Mutating an antibody Fv against Cas2

The target is the CRISPR-associated endoribonuclease Cas2 from a Saprospiraceae bacterium.

Target sequence: MMNYFVSYDISSDRLRNRAAKTLLRLGCRRVQKSVFFAADYTPKELARLKDELHRLLYDHSEPTDSVLCIPVPRNHLPEVVWIGENEAYHQALQKEYSWLA

Starting Fv, numbered sequentially along each chain: VH: QVQLQQSGPGLVKPSQTLSLTCGISGDSEDIRFSFWNWLRQSPSRGLEWLGRTYMYEPDLNDYAVSMKSRITINPDTSRNQFSLQLNSVTPEDTAVYYCARAPSFGRSYSLNNFDVWGRGTLVTVSS VL: QSVLTQPPSASGTPGQRVTISCSGSSSNKGIIDVNWYQQVPGKPPKLLIYYNDDRPSGVSDRFSGSKSGTSASLAISGLQSEDEADYYCEAYDRDTDDLVFGGGTKLTVL

Modelled complex:
């Protein structure tokens, strides 16, 4: 299993909302406006996520639209640094994921 | 475990608004990280999905294509409930209405699947 | 628009294996995540299979799901009288964000 931060840069408001809904449906949690966290994904679950994101960009995307899936092993999660004023995202992430404790 | 309790009138006149409420009891984490749906079932149309709210993502509400012009789903996070309003009803809207949970997150990978259902509310649209 | 087609009825005898089909349109490639529900009269549907072939905790391994292209199947092995119920397939259409249900299959145990 592996963890991922999924970050998208998508021009269209409609397509951004579809991306967010897709990631929420696949069990990801929003951690920033355009960044989601996928906890404990199996290879099958990752393949599904990649297929959904590929189909998303195939339909109606701009050339500059992209999605990054950044793997983070569990033992590296405590090294993730959060900087900012959005305490709701930060506290939700800390409370929800034991690796932040 | 999550439990759903439906309330609302069982009789609505044509052209009026059907309003139902679904109360949610259970663990706050399960409530926060689930998708909350309305469905209905009638002999003529079978099961139909009406829409969902993401509870803490209210800008992302989804509505069935056939219902978009008439439907509103309103989450109320302070009361752990969500409501259905269906405008301009006709006798074809007579059905048993269900609220249902679809999990979106957990220790196991979650999908949009309706694993907890309310008991159902028969709503009759008649003069 | 997506349409899921199920046979209106199916039957089998105790101990047999029965399959129930669920077919989408060949032109609709957005249909994904097939779920199956069992409904006993007077009760809400009960989830049997999600994500094409996974079983919730507490569902017998006599129930199994599969998907190929736009077609899906529910198989019930070791058929029992209590399996007599209505069975519905449901899928997500990612092109419309709709959840669509099949028309249902009434299973009779002879």
């Amino acid at each position: 299993m592996m963890n991922y931060f999924v970050s998208y840069d998508i021009s269209s408001d409609r397509l951004r909302n579809r991306a967010a809904k897709t990631l929420l449906r696949l069990g990801c949690r929003r951690v920033q406006k355009s960044v989601f966290f996928a906890a404990d994904y199996t290879p099958k679950e990752l393949a599904r996520l990649k297929d959904e994101l590929h189909r998303l960009l195939y339909d109606h995307s701009e050339p500059t639209d992209s999605v990054l899936c950044i793997p983070v092993p569990r033992n590296h999660l405590p090294e993730v640094v959060w900087i900012g004023e959005n305490e709701a995202y930060h506290q939700a992430l800390q409370k929800e994921y034991s690796w932040l404790a | 475990q999550v439990q759903l309790q439906q309330s609302g009138p069982g009789l609505v006149k044509p052209s009026q608004t059907l309003s139902l409420t679904c109360g949610i009891s259970g663990d706050s984490e399960d409530i926060r990280f689930s998708f909350w749906n309305w469905l209905r079932q009638s002999p003529s149309r079978g099961l139909e999905w009406l829409g969902r709210t993401y509870m803490y993502e209210p800008d992302l509400n989804d509505y069935a294509v056939s219902m978009k012009s008439r439907i509103t789903i309103n989450p109320d996070t302070s009361r752990n409930q969500f409501s259905l309003q269906l405008n301009s009803v006709t006798p074809e809207d007579t059905a048993v209405y269900y609220c249902a949970r679809a999990p979106s997150f957990g220790r196991s990978y979650s999908l949009n699947n309706f694993d907890v259902w309310g008991r159902g509310t028969l709503v009759t649209v008649s003069s | 628009q997506s349409v899921l087609t199920q046979p209106p009825s199916a039957s089998g005898t105790p101990g047999q294996r029965v399959t129930i089909s669920c077919s989408g349109s060949s032109s609709n490639k957005g249909i994904i995540d097939v779920n199956w529900y069992q409904q006993v009269p007077g009760k809400p549907p009960k989830l049997l299979i999600y994500y094409n072939d996974d079983r919730p905790s507490g569902v017998s391994d006599r129930f199994s799901g599969s998907k190929s292209g736009t077609s899906a199947s529910l198989a019930i092995s070791g058929l029992q009288s209590e399996d007599e119920a209505d069975y519905y397939c449901e899928a997500y259409d990612r092109d419309t964000d709709d959840l669509v249900f099949g028309g249902g299959t009434k299973l009779t145990v002879l």

All structures and effects on binding here are a model's predictions, not measurements.

Step 1. What do heavy L60Y and heavy Y109F do to the starting design?

Prediction: Binding is about unchanged, so the start remains the parent, the design being built on. In CDR-H2, heavy Y60 keeps target K21 but trades target N17 for L24. In CDR-H3, heavy F109 sheds a hydroxyl and lies against target L26 and Y41 as well as E45. A lost hydrogen bond from light Y51 to target R48 may offset the extra packing.

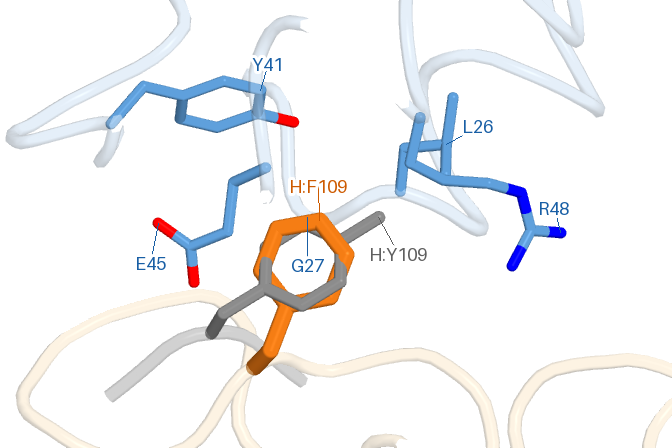
Heavy Y109F, old side chain gray and new orange, with target L26, Y41 and E45 in blue. These views use one predicted model apiece and draw its polar contacts as dashes; only those that persist from model to model count as bonds in the text.

Step 2. What about heavy F33K, heavy F105L and light R94S?

Prediction: The variant is about as likely to bind, and the parent stays. Both phenylalanines give up their packing on target R29, and heavy K33 puts a like charge beside it. Light S94 loses salt bridges to target D51 and E52 but removes a positive charge near target R55. The contacts do not explain why these losses cost so little.

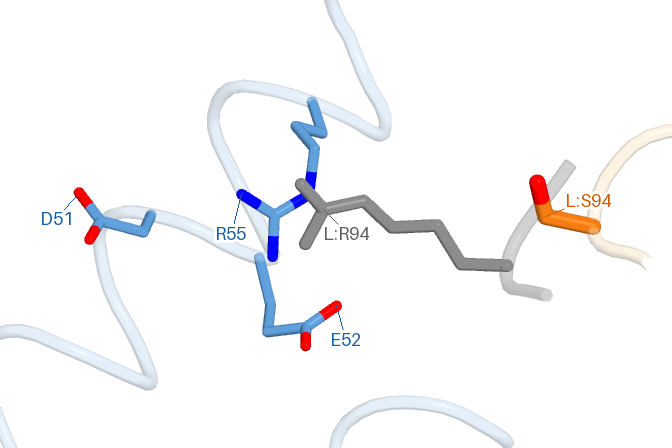
Light R94S with target D51, E52 and R55.

Step 3. How do light Y92T and D97E, both in CDR-L3, fare?

Prediction: They are predicted to strengthen binding and are carried forward. The longer light E97 reaches a salt bridge with target R18, while light T92 releases target R25. In a shifted pose, heavy Y54 and the backbone of heavy F105 hydrogen-bond to that same R25. Removing the tyrosine may free the arginine for these partners, though neither mutation is tested alone.

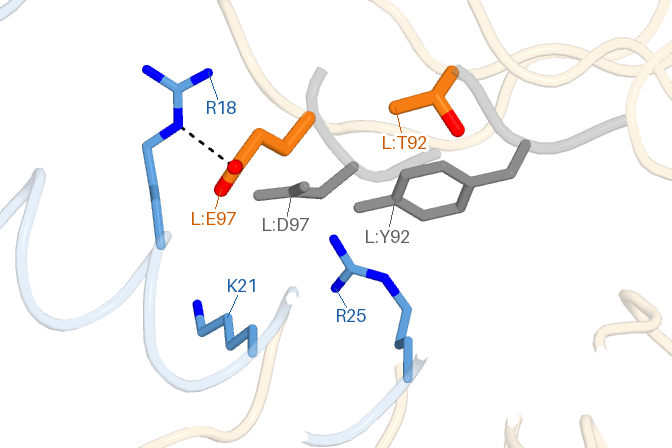
Light D97E and Y92T with target R18, K21 and R25.

Step 4. What follows from light N52D and D98A?

Prediction: The variant is far less likely to bind, by the model, and is dropped. It has no reliable placement on the target. Neither position, in CDR-L2 and CDR-L3 respectively, holds a steady target contact in the parent, so contacts leave the decline unexplained.

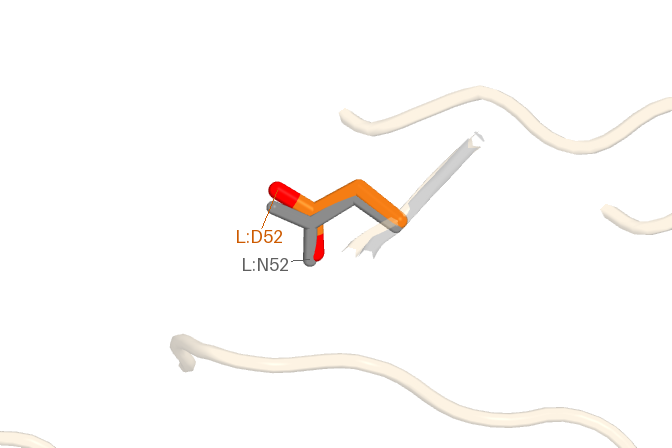
Light N52D laid onto the parent's pose, with no target residue near enough to draw.

Step 5. Do heavy Y56Q and G106N change anything?

Prediction: Expected binding stays level, and the parent is kept. Heavy Q56 settles against target L24, and heavy N106 grazes target Y41 and E45. Heavy D62 adds a salt bridge to target R25, yet the new contacts bring no clear gain.

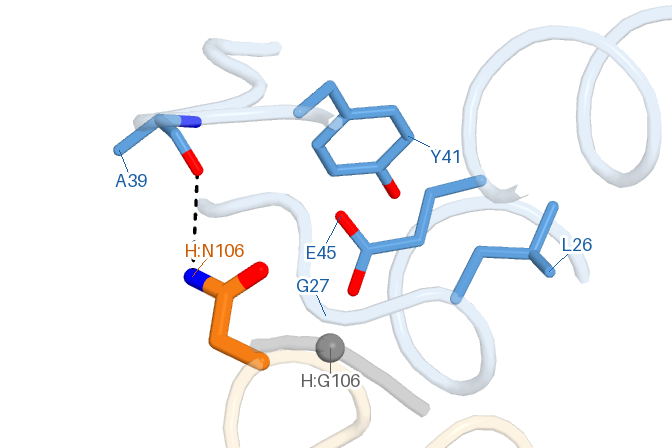
Heavy G106N with target L26, Y41 and E45.

Step 6. What if heavy Y56Q is paired with light T92F?

Prediction: This pair is predicted to weaken binding and is set aside. Heavy Q56 finds no lasting partner, and light F92 only brushes target R25. The pose moves, restoring a salt bridge from light D33 to target R48 but breaking the hydrogen bonds gained in step 3. An aromatic ring at light 92 may obstruct that arrangement.

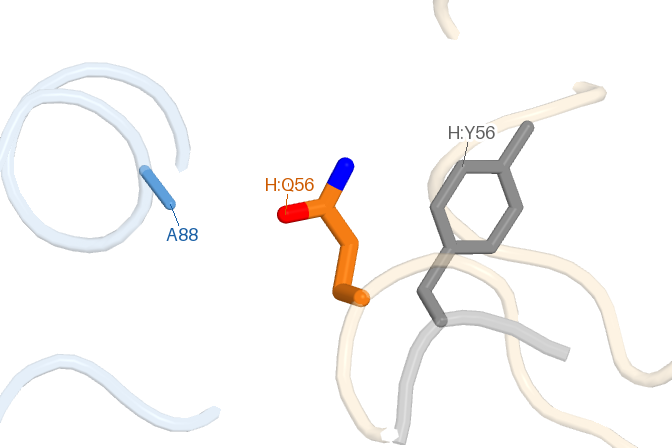
Heavy Y56Q with target A88.

Step 7. How does the parent respond to heavy F33K and Y54F?

Prediction: Modelled binding weakens sharply, with no dependable pose, and neither is kept. In the parent, heavy Y54 rests on target K21 and L24 and hydrogen-bonds to target R25. Phenylalanine lacks the hydroxyl for such a bond, and lysine at heavy 33 would face the positive target R29. Either could contribute.

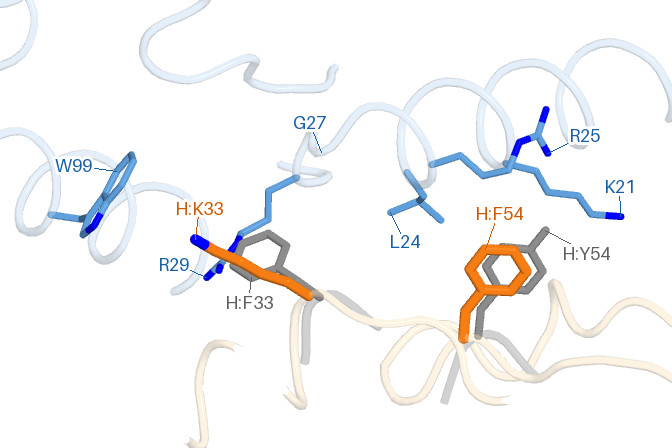
Heavy Y54F and F33K with target K21, L24, R25 and R29.

Step 8. What comes of heavy E57K, heavy R107H and light Y51R?

Prediction: Binding becomes much less likely, by the model, and the parent stands. No trustworthy pose emerges. Heavy E57K reverses a charge that pairs with target R30, and light Y51R puts arginine where a ring lay on target R48, so repulsion is plausible. The original heavy R107 only skims target E96.

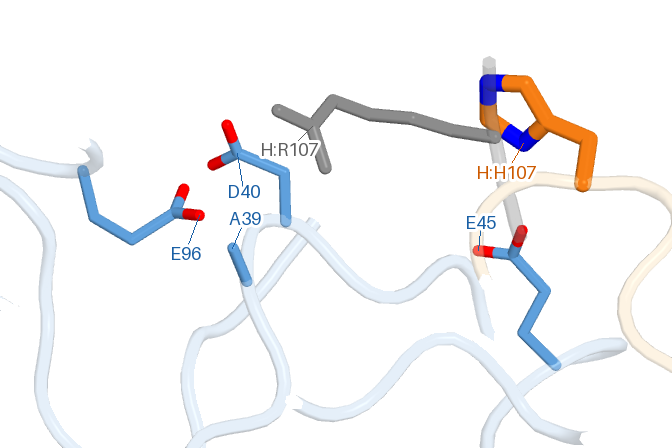
Heavy R107H laid onto the parent's pose, with target A39, D40, E45 and E96.

Step 9. And heavy Y54L, L60I and R107L?

Prediction: These are predicted to weaken binding greatly and are discarded. The model cannot place the variant with confidence. Leucine at heavy 54 offers neither ring nor hydroxyl to the target helix, and beta-branched isoleucine at heavy 60 may fit target N17 and K21 differently. The mutations' shares cannot be separated.

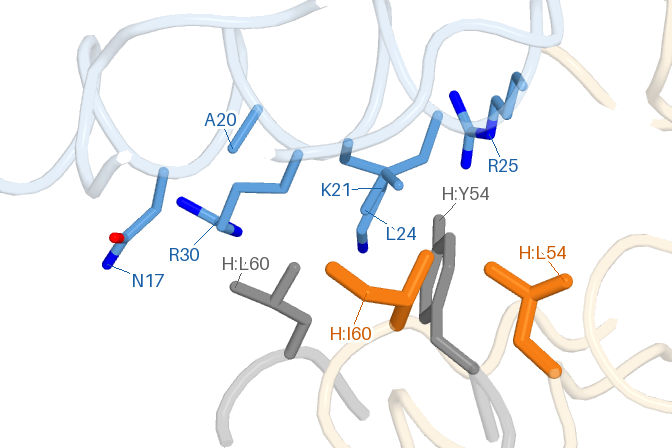
Heavy L60I and Y54L with target N17, K21, L24 and R25.

Step 10. What is the effect of light Y51G and E97P?

Prediction: The model finds this variant less likely to bind, so the parent remains. Glycine has no side chain to lay on target R48, and proline cannot keep the salt bridge to target R18. As the pose shifts, heavy Y54 also loses its hydrogen bond to target R25.

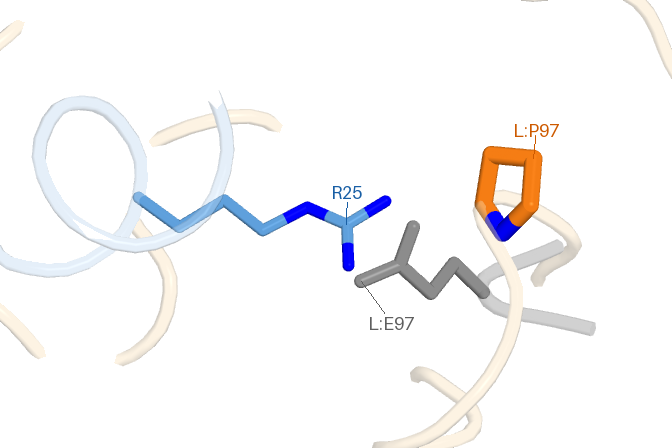
Light E97P with target R25, the parent laid onto the new pose.

Step 11. Where do heavy E29S and Y54K lead?

Prediction: Computed binding is far weaker, the pose is uncertain, and both are left behind. Heavy E29, in CDR-H1, had a salt bridge to target R29, and lysine at heavy 54 would sit near target K21 and R25. Both mutations make the binder more positive, which probably suits this basic surface poorly.

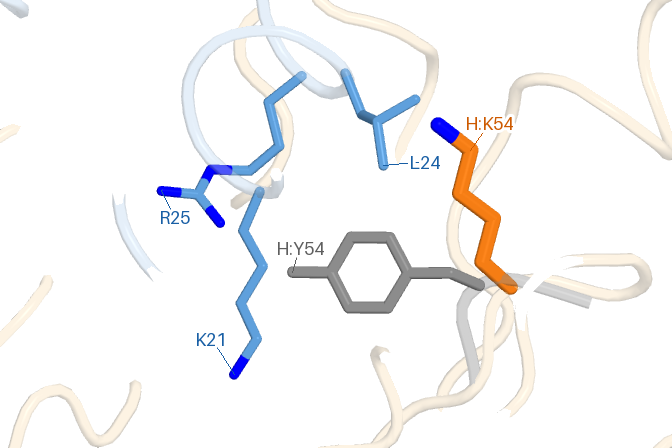
Heavy Y54K laid onto the parent's pose, with target K21, L24 and R25.

Step 12. What happens with heavy G106N, light Y51N and light D95P?

Prediction: The variant is more likely to bind, by the model, and becomes the parent. None of the new residues steadily touches the target, so the benefit is presumably indirect, perhaps through loop shape. The pose adjusts, forming salt bridges from heavy D62 to target R25 and from light D33 to target R48, while heavy F105 disengages.

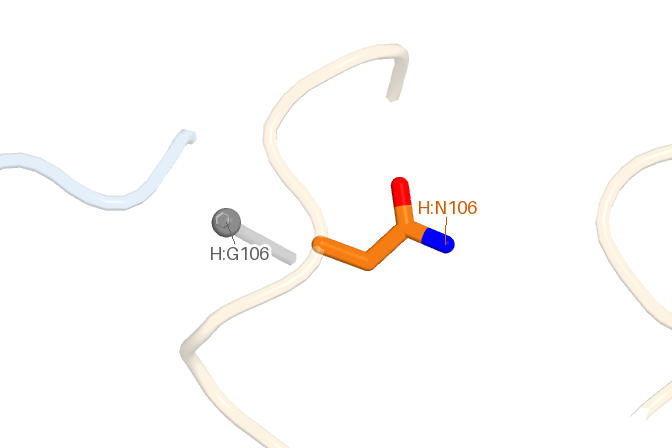
Heavy G106N, the parent laid onto the new pose, with no target residue close enough to show.

Step 13. How do heavy S108R and light N51Y compare with this parent?

Prediction: They are predicted to weaken binding and are not retained. The restored light Y51 hydrogen-bonds to target R48, and heavy R108 has no stable partner. The contacts do not account for the decline, although the added positive charge may matter.

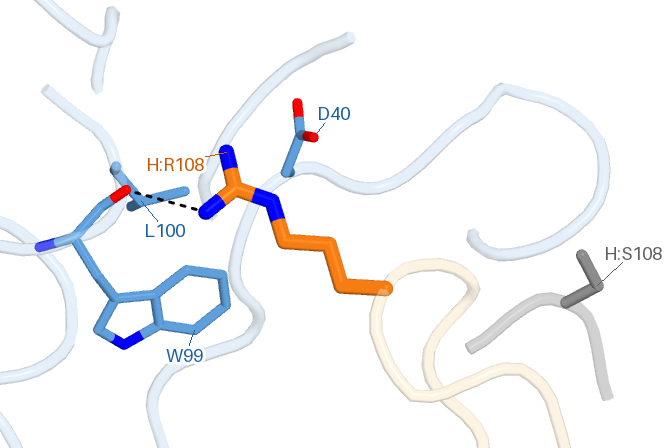
Heavy S108R with target D40, W99 and L100, the parent laid onto the new pose.

Step 14. What do heavy F105L and light R94S do here?

Prediction: By the model, binding is less likely, and the parent holds. Light S94 gives up a salt bridge to target E52 and packing on target R55. Heavy 105 has no steady contact before or after, so the serine is the more visible suspect, though both mutations were tolerated in step 2.

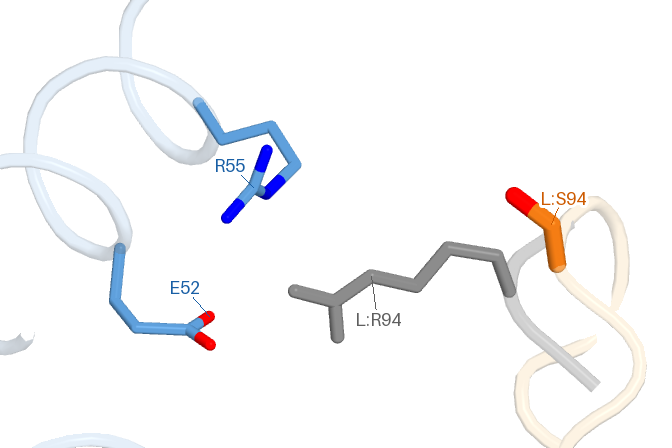
Light R94S with target E52 and R55.

Step 15. What if light R94S comes with heavy L60Y?

Prediction: The combination is expected to weaken binding and is dropped. Heavy Y60 gains a hydrogen bond to target R25 in an altered pose, but light S94 again loses target E52. Two declines sharing light R94S suggest that this parent benefits from the arginine.

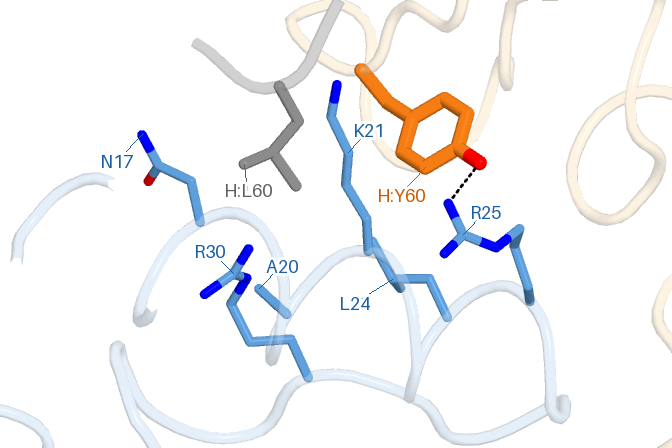
Heavy L60Y with target N17, K21, L24 and R25.

Step 16. What results from heavy F35M and Y56Q?

Prediction: Together they are predicted to strengthen binding, and both are kept. In CDR-H1, heavy F35 lay on target L24, whereas flexible M35 lies along target R25. The pose shifts, with heavy Q56 and E57 covering target L24 and heavy R52 and Y54 closing around target R25. A snugger fit on this helix may explain the gain, but neither mutation earns sole credit.

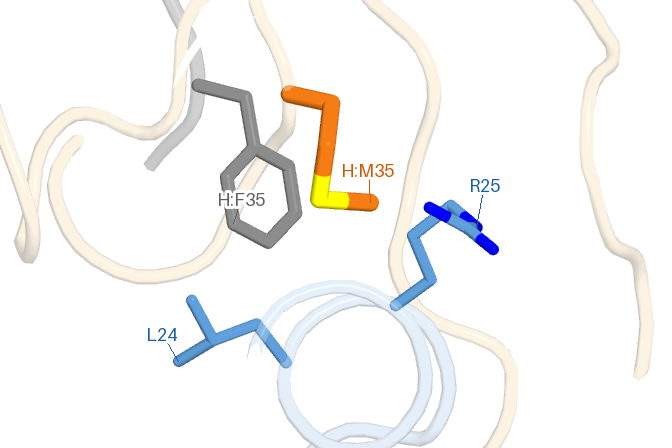
Heavy F35M with target L24 and R25.

Which design comes out best?

The step 16 design is far more likely to bind than the start, by the model, and its predicted interface is confident. It carries heavy F35M, Y56Q and G106N, and light Y51N, Y92T, D95P and D97E.

Its sequence: VH: QVQLQQSGPGLVKPSQTLSLTCGISGDSEDIRFSMWNWLRQSPSRGLEWLGRTYMQEPDLNDYAVSMKSRITINPDTSRNQFSLQLNSVTPEDTAVYYCARAPSFNRSYSLNNFDVWGRGTLVTVSS VL: QSVLTQPPSASGTPGQRVTISCSGSSSNKGIIDVNWYQQVPGKPPKLLIYNNDDRPSGVSDRFSGSKSGTSASLAISGLQSEDEADYYCEATDRPTEDLVFGGGTKLTVL

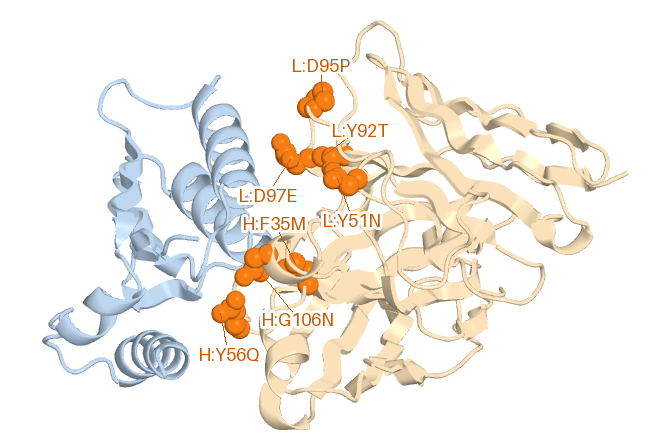
The final complex, target pale blue and binder pale orange, with side chains changed from the start as orange spheres.

What does this target want from a binder?

The predictions favor acidic side chains facing its basic surface: heavy E29 at target R29, heavy E57 at target R30, heavy D62 at target K21 and R25, light D33 at target R48 and light E97 at target R18. Around target K21, L24 and R25, they favor a hydrogen-bonding tyrosine at heavy 54, with uncharged packing from heavy M35, Q56 and L60. Aromatic rings flank this patch, heavy F33 on target R29 and heavy F105 and Y109 on target E45. A small residue at light 92 and arginine at light 94 also appear preferred.

The predictions disfavor replacing heavy Y54, since every variant doing so fares far worse, though always alongside other mutations. They also generally argue against removing paired acids or adding positive charge beside the target's arginines and lysines.